The target is a Suppressor of fused-like domain-containing protein from Bacteroidaceae.

Target sequence: MKRYASHFLFLPGHGYLKQYVVEIGEGQWVSRIFPLTEEVENTEWLPGVIALLTEVETDYPHFDTCCNILTAIPPVIEEELPYLIPWLFFPFDFTTMQPGAGTQRKLLLWQ

Starting nanobody, numbered sequentially along its chain: EVQLVESGGGLVQPGRSLTLSCAASGFTLGYKKMGWYRQAPGKQRELVAAILGDNTKYADSVKGRFTISRDNAKNSIYLQMNSLRPEDTALYYCAKLDVGAGKDLGESDVLYWGQGTQVTVSS

Predicted complex (target, then binder):
């Protein structure tokens, strides 16, 4: 089990979730997403944005500019999401909420 | 229609190298989960190597000797096999894995198989 947190978790077509944890289960799937709080342990902080992308979105990632930062009531998902692939995008341009020319991506599975 | 066509197998002496190729058609390879499996006579088909994005996994028996790679421009994956041993003798299959394929990467996680290419390592 591995847990990662970043400045934002991006869900295409949904929006940005501020300071969320993504948990990778022993089966190498996203198994939980939830807000980072002081009570959350064993979490690696990664600068940038973590995006949960389908296979198609992985080939053609699109950081939707119409989506809001979701801060009011953060969703919690506690089920395996085998069809969403967690990618870290870093460095990320937080002024435009877009990747920049130097942005690289790193797969957060099979570490 | 999804097709996976392997090539590059043959008869080689121990210690030699081969490169297997798998040309994919009917889908864009991209960062999809792909793998190489092999089946020796009388044995179950086993994972050799898998690739997802830039990350790879290998069976313990081939670590350090085999390398899986992807060329998206050619819509192909490859298996570079170095320091071949007689126990590497098998029919080698290219595979497209289900996106939901987990840690174990067993046969049940494979959506499409190629027809296989024979590798025989013998004096």
């Amino acid at each position: 089990m591995k847990r990662y947190a970043s400045h934002f978790l991006f869900l295409p077509g949904h929006g940005y979730l501020k300071q969320y944890v993504v948990e990778i289960g022993e089966g190498q799937w996203v198994s939980r997403i939830f807000p980072l709080t002081e009570e959350v342990e064993n979490t690696e902080w990664l600068p940038g944005v973590i995006a949960l992308l389908t296979e198609v979105e992985t080939d053609y990632p699109h950081f939707d500019t119409c989506c809001n930062i979701l801060t009011a009531i953060p969703p919690v998902i506690e089920e395996e999401l085998p069809y969403l692939i967690p990618w870290l995008f870093f460095p990320f341009d937080f002024t435009t909420m877009q990747p920049g020319a130097g942005t690289q991506r790193k797969l957060l599975l099979w570490q | 229609e999804v097709q996976l066509v392997e090539s590059g197998g043959g008869l080689v002496q121990p210690g030699r190298s081969l490169t297997l190729s798998c040309a994919a058609s009917g889908f864009t390879l991209g960062y999809k989960k792909m793998g190489w499996y092999r089946q020796a006579p009388g044995k179950q088909r086993e994972l050799v190597a898998a690739i997802l994005g830039d990350n790879t996994k290998y069976a313990d028996s081939v670590k350090g000797r085999f390398t899986i790679s992807r060329d998206n421009a050619k819509n192909s994956i490859y298996l570079q096999m170095n320091s071949l041993r007689p126990e590497d003798t098998a029919l080698y299959y290219c595979a497209k894995l289900d996106v939901g394929a987990g840690k174990d990467l067993g046969e049940s996680d494979v959506l499409y198989w190629g027809q296989g290419t024979q590798v025989t390592v013998s004096s």

All structures and binding outcomes here were computed rather than measured, so experiments might show something different.

In the first round, with Asp98 to Phe in the binder's CDR3, predicted association with the target deteriorated sharply. Asp98 had only grazed the target's Tyr83, and the variant could not be placed with confidence, so the contacts left the loss unexplained. The starting design remained the reference, the best design so far.

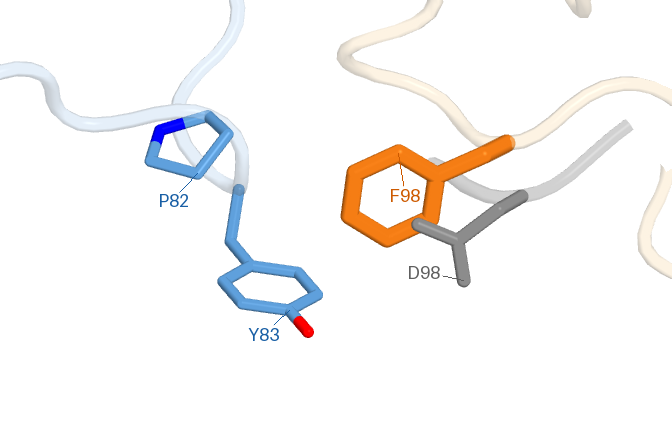
Asp98 to Phe near the target's Pro82 and Tyr83, with the old side chain gray, the new one orange and target residues blue. Dashes in these pictures mark polar contacts in a single prediction; the description keeps to bonds found in a majority of the models.

Once Lys33 to Arg was in CDR1, predicted affinity was lower. Lys33 had rested against the target's Trp110, and no reliable pose emerged with arginine. Since both are positively charged, side-chain shape may have mattered here.

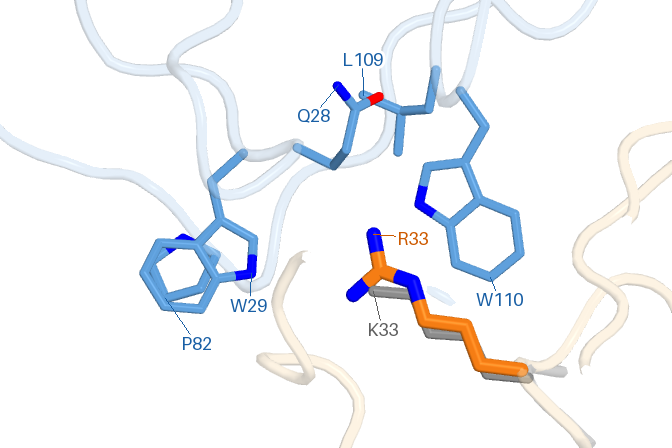
Lys33 to Arg, with target residues including Trp29 and Trp110.

With Ile51 to Val applied in CDR2, modelled binding was reduced. Ile51 had made only marginal contact with the target's Trp110, and the variant's placement was uncertain. Shortening the side chain may have loosened the binder's own packing.

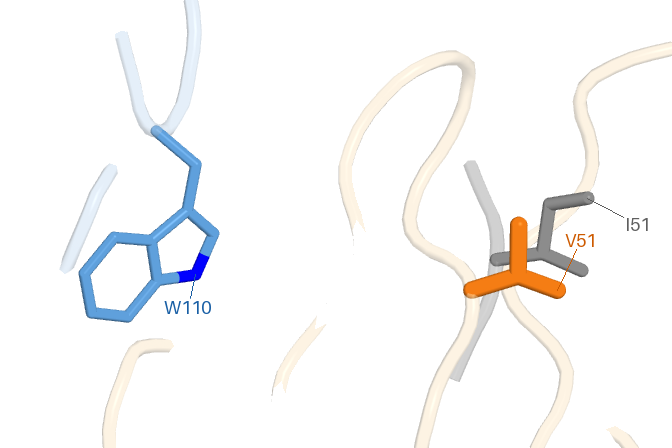
Ile51 to Val near the target's Trp110.

With Gly102 to Leu in CDR3, the computed association weakened. Gly102 had brushed the target's Gly27 and Trp29, while leucine gave no dependable pose. The loop may have needed glycine's small size or backbone freedom.

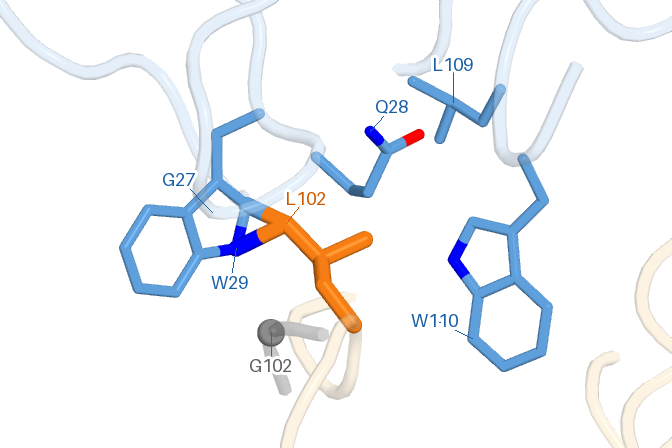
Gly102 to Leu, with target residues including Gly27, Gln28 and Trp29.

Once Leu52 to Met was in CDR2, expected affinity was higher, and this variant became the reference. Both side chains lay against the target's Leu107, Leu109 and Trp110. Elsewhere, the binder's Tyr31 traded contact with the target's Arg105 for Ile85, and the binder's Asn55 stopped packing against Leu107. Flexible, unbranched methionine perhaps fitted this hydrophobic patch more comfortably.

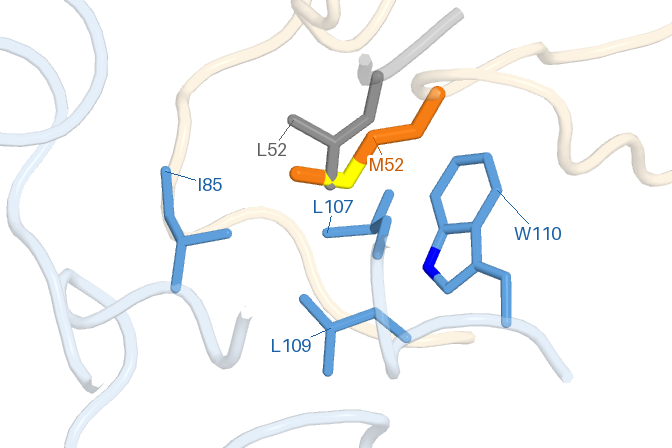
Leu52 to Met among the target's Ile85, Leu107, Leu109 and Trp110.

With Asp98 to Arg applied, predicted binding was greatly reduced. In the new reference, Asp98 hydrogen-bonded to the target's Tyr83, whereas the arginine variant had no trustworthy placement. Together with the phenylalanine result, this suggested that the position suited a short, acidic side chain better than a bulky one.

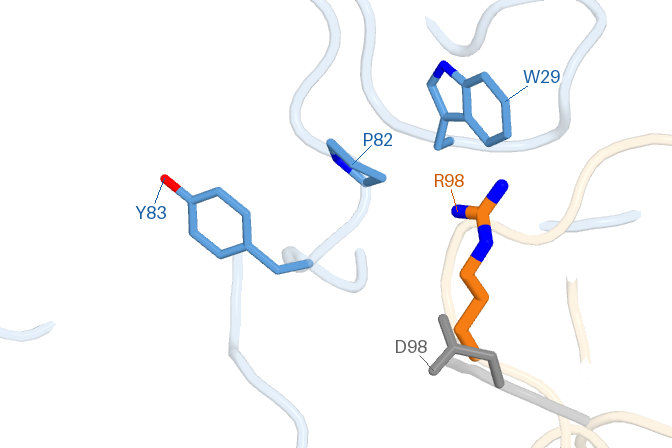
Asp98 to Arg near the target's Trp29, Pro82 and Tyr83.

With Leu105 to Phe in CDR3, the modelled association deteriorated. Either residue packed against the target's Trp110, but the backbone hydrogen bond between the binder's Lys103 and the target's Gly27 disappeared. Accommodating the larger ring may have disturbed the loop.

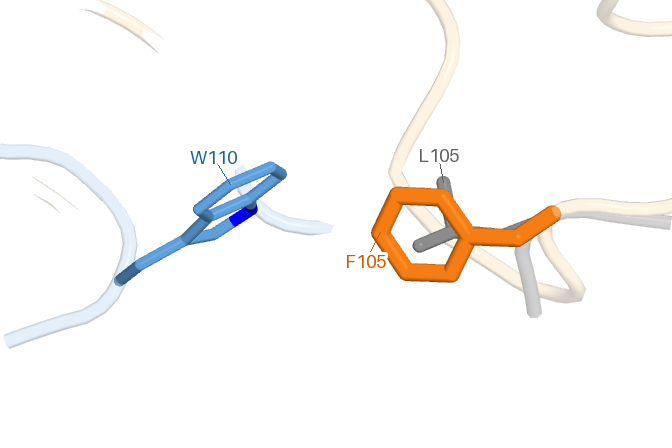
Leu105 to Phe beside the target's Trp110.

Once Gly30 to Glu was in CDR1, computed affinity was higher, and the substitution was carried forward. Neither residue touched the target consistently, so the effect was probably indirect. The binder's Tyr31 switched back from the target's Ile85 to Arg105, and the binder's Asn55 regained packing against the target's Leu107 and hydrogen-bonded to its backbone. The binder's Met52, meanwhile, lost contact with the target's Leu109. Replacing glycine may have steadied CDR1.

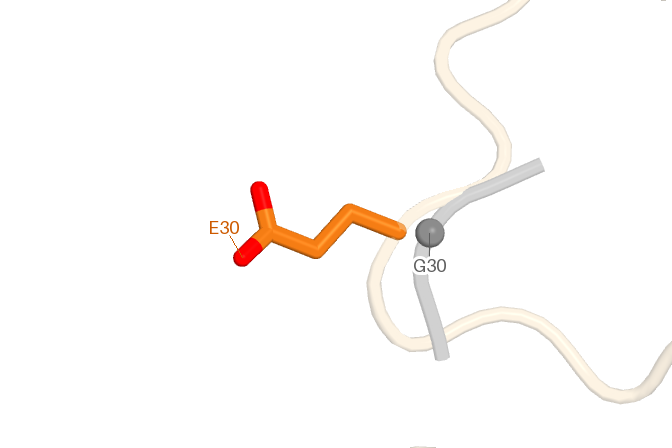
Gly30 to Glu, with no target residue close enough to draw.

With Met52 to Thr applied, expected binding fell steeply. Met52 had by now covered the target's Ile85, Leu107 and Trp110, but threonine scarcely reached Leu109. The pose shifted, and the binder's Lys33 and Ala50 both came away from Trp110. New contacts, including a salt bridge from the binder's Glu30 to the target's Arg105 and a hydrogen bond from its Tyr31 to the target's Asp59, did not compensate. Threonine was probably too short and polar for this patch.

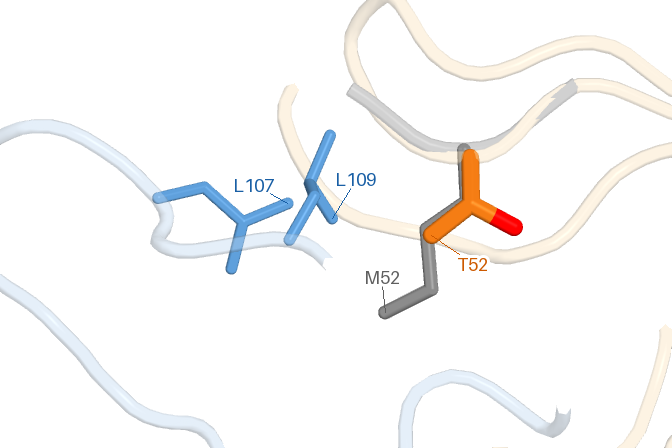
Met52 to Thr near the target's Leu107 and Leu109, with the old binder laid onto the new pose.

With Tyr31 to Phe in CDR1, the predicted association improved, giving a new reference. Both rings sat against the target's Thr58, Trp87 and Arg105, so the contacts did not explain the gain. One possibility is that removing the hydroxyl spared the cost of partly burying a polar group.

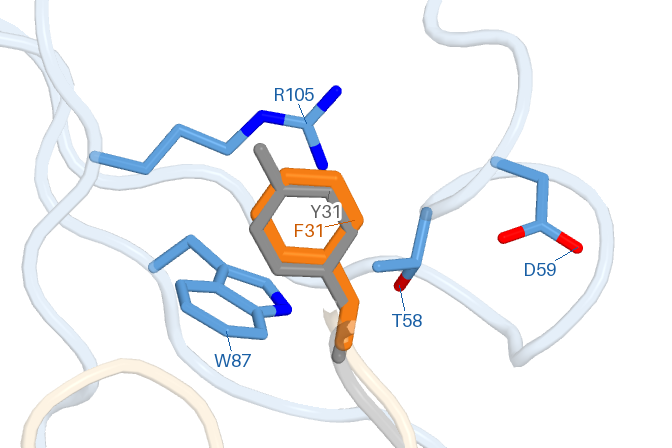
Tyr31 to Phe among the target's Thr58, Asp59, Trp87 and Arg105.

Once Met52 to Leu restored the starting residue, modelled affinity was lower, so methionine stayed. Leucine kept contact with the target's Leu107 and Trp110 but not Ile85, and the binder's Asn55 lost its hydrogen bond to the Leu107 backbone. This round agreed with the earlier comparison and suggested that reach mattered as well as hydrophobicity.

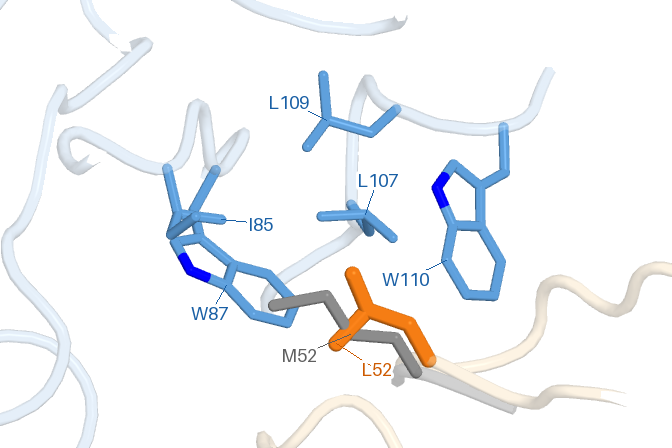
Met52 to Leu, with target residues including Ile85, Leu107 and Trp110.

With Leu97 to Ile applied in CDR3, computed binding was enhanced, and isoleucine joined the reference. Neither isomer made lasting contact with the target, but the neighboring Asp98 now packed against the target's Tyr83. Branching closer to the backbone may have helped position the loop.

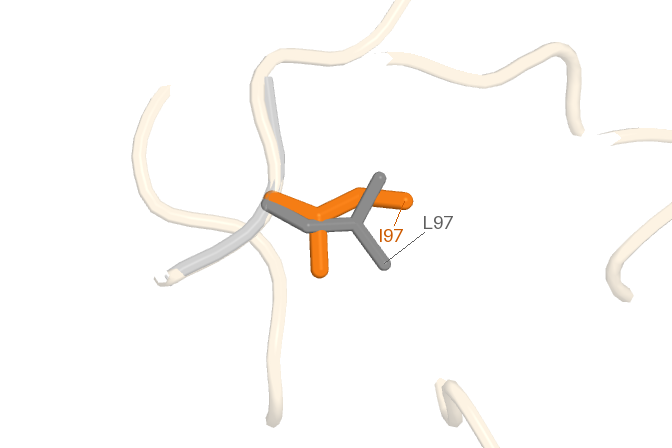
Leu97 to Ile, with no target residue near enough to show.

With Gly53 to Val in CDR2, the expected association deteriorated markedly. Glycine had only skimmed the target's Trp87, whereas valine pressed against Trp87 and Leu107. However, the binder's Asn55 lost its hydrogen bond to the Leu107 backbone, and its Lys103 left the target's Gln28. The added bulk seemingly cost more elsewhere than it earned locally.

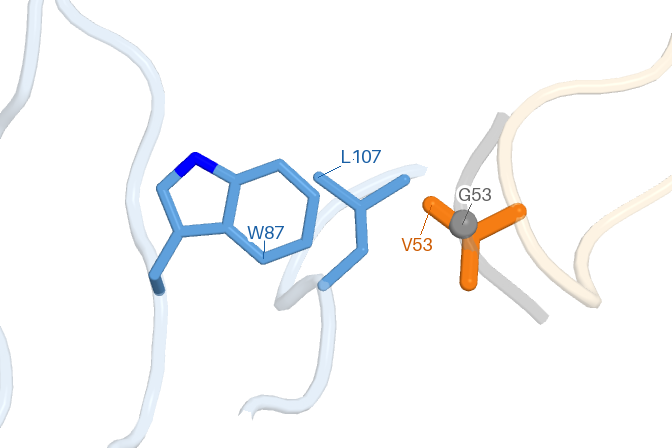
Gly53 to Val beside the target's Trp87 and Leu107.

Once Ala101 to Tyr was in CDR3, predicted affinity was much lower. Alanine had lightly touched the target's Trp29, and the large ring managed only glancing contact with Trp29 and Tyr83. The binder's Gly100 lost its backbone hydrogen bond to Trp29, while its Val99 and Lys103 parted from the target's Glu55 and Gln28, respectively. Tyrosine probably displaced the loop.

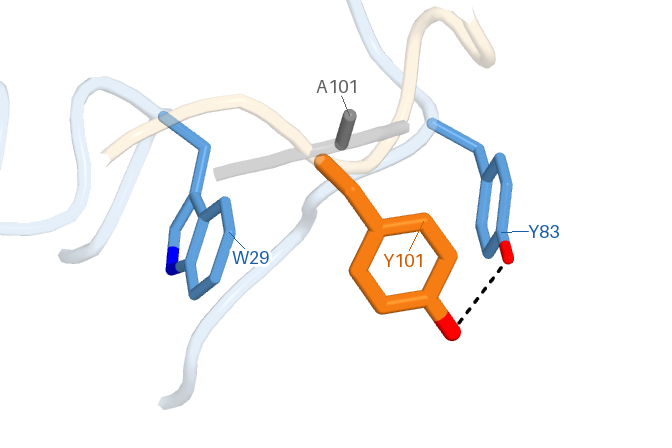
Ala101 to Tyr near the target's Trp29 and Tyr83.

With Lys57 to Trp applied in CDR2, modelled binding was reduced. Lysine had lain against the target's Trp110, but tryptophan found no stable partner, and the binder's Val99 and Lys103 again lost their packing with the target's Glu55 and Gln28. Lysine's flexible chain and positive charge can both suit an aromatic face, which may explain the preference.

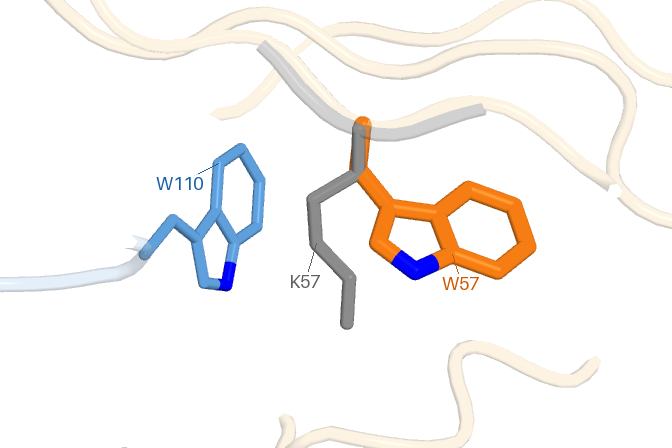
Lys57 to Trp near the target's Trp110.

With Ala50 to Met in CDR2, the computed association worsened severely. Alanine's methyl group had sat against the target's Trp110, and the variant yielded no convincing pose. There may have been no room for a longer side chain.

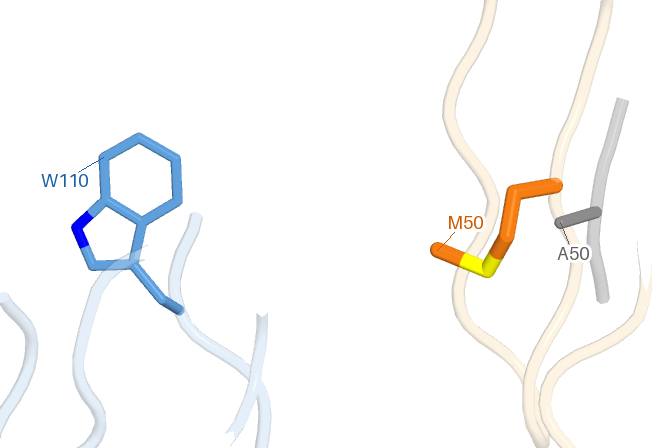
Ala50 to Met beside the target's Trp110.

Once Ala50 to Leu was in the sequence, expected affinity was far lower. Unlike alanine, leucine held no steady contact with Trp110 or any other target residue. Hydrogen bonds also vanished from the binder's Asn55 to the backbone of the target's Leu107 and Leu109, and from its Asp98 to the target's Tyr83. Both larger hydrophobic replacements thus pointed to a size limit.

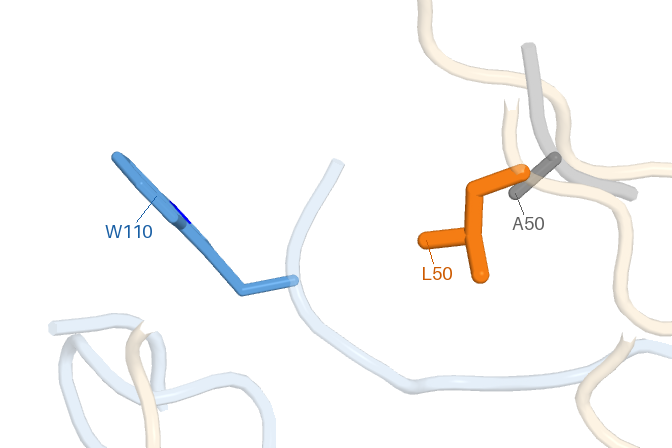
Ala50 to Leu near the target's Trp110.

The best design overall combined Gly30 to Glu, Tyr31 to Phe, Leu52 to Met and Leu97 to Ile. It was predicted to bind far better than the start, with a confidently modelled interface.

Final nanobody: EVQLVESGGGLVQPGRSLTLSCAASGFTLEFKKMGWYRQAPGKQRELVAAIMGDNTKYADSVKGRFTISRDNAKNSIYLQMNSLRPEDTALYYCAKIDVGAGKDLGESDVLYWGQGTQVTVSS

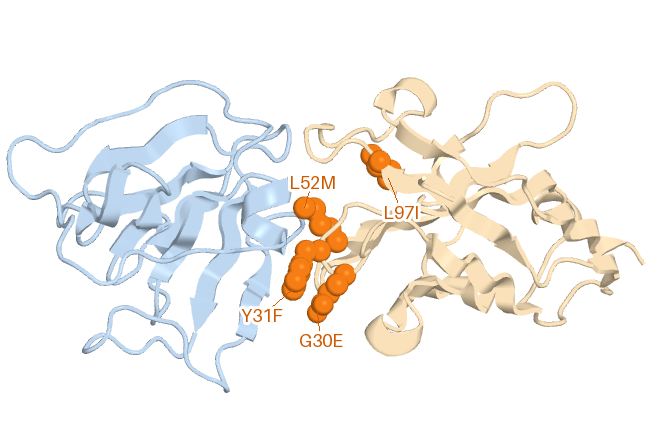
The final complex, with the target pale blue, the binder pale orange and side chains that differ from the start as orange spheres.

Against this target, the predictions favored surrounding its Trp110 with the binder's Lys33, Ala50, Met52, Asn55, Lys57 and Leu105. They preferred a small residue at 50, a long, flexible hydrophobic one at 52, lysines at 33 and 57, and leucine over phenylalanine at 105, while Asn55 hydrogen-bonded to the target's backbone. In CDR1, they favored a nonpolar aromatic ring at 31 against the target's Thr58, Trp87 and Arg105. Salt bridges from the binder's Lys32 and Lys96 to the target's Asp59 and Glu55, respectively, were present but never tested by substitution.

In CDR3, the predictions favored aspartate at 98 facing the target's Tyr83, along with backbone hydrogen bonds from the binder's Gly100 and Lys103 to the target's Trp29 and Gly27. The binder's Glu30 and Ile97 appeared to help indirectly. The changes to avoid, on these predictions, were a short polar residue at binder position 52 and added bulk at 50, 53, 98, 101 or 102.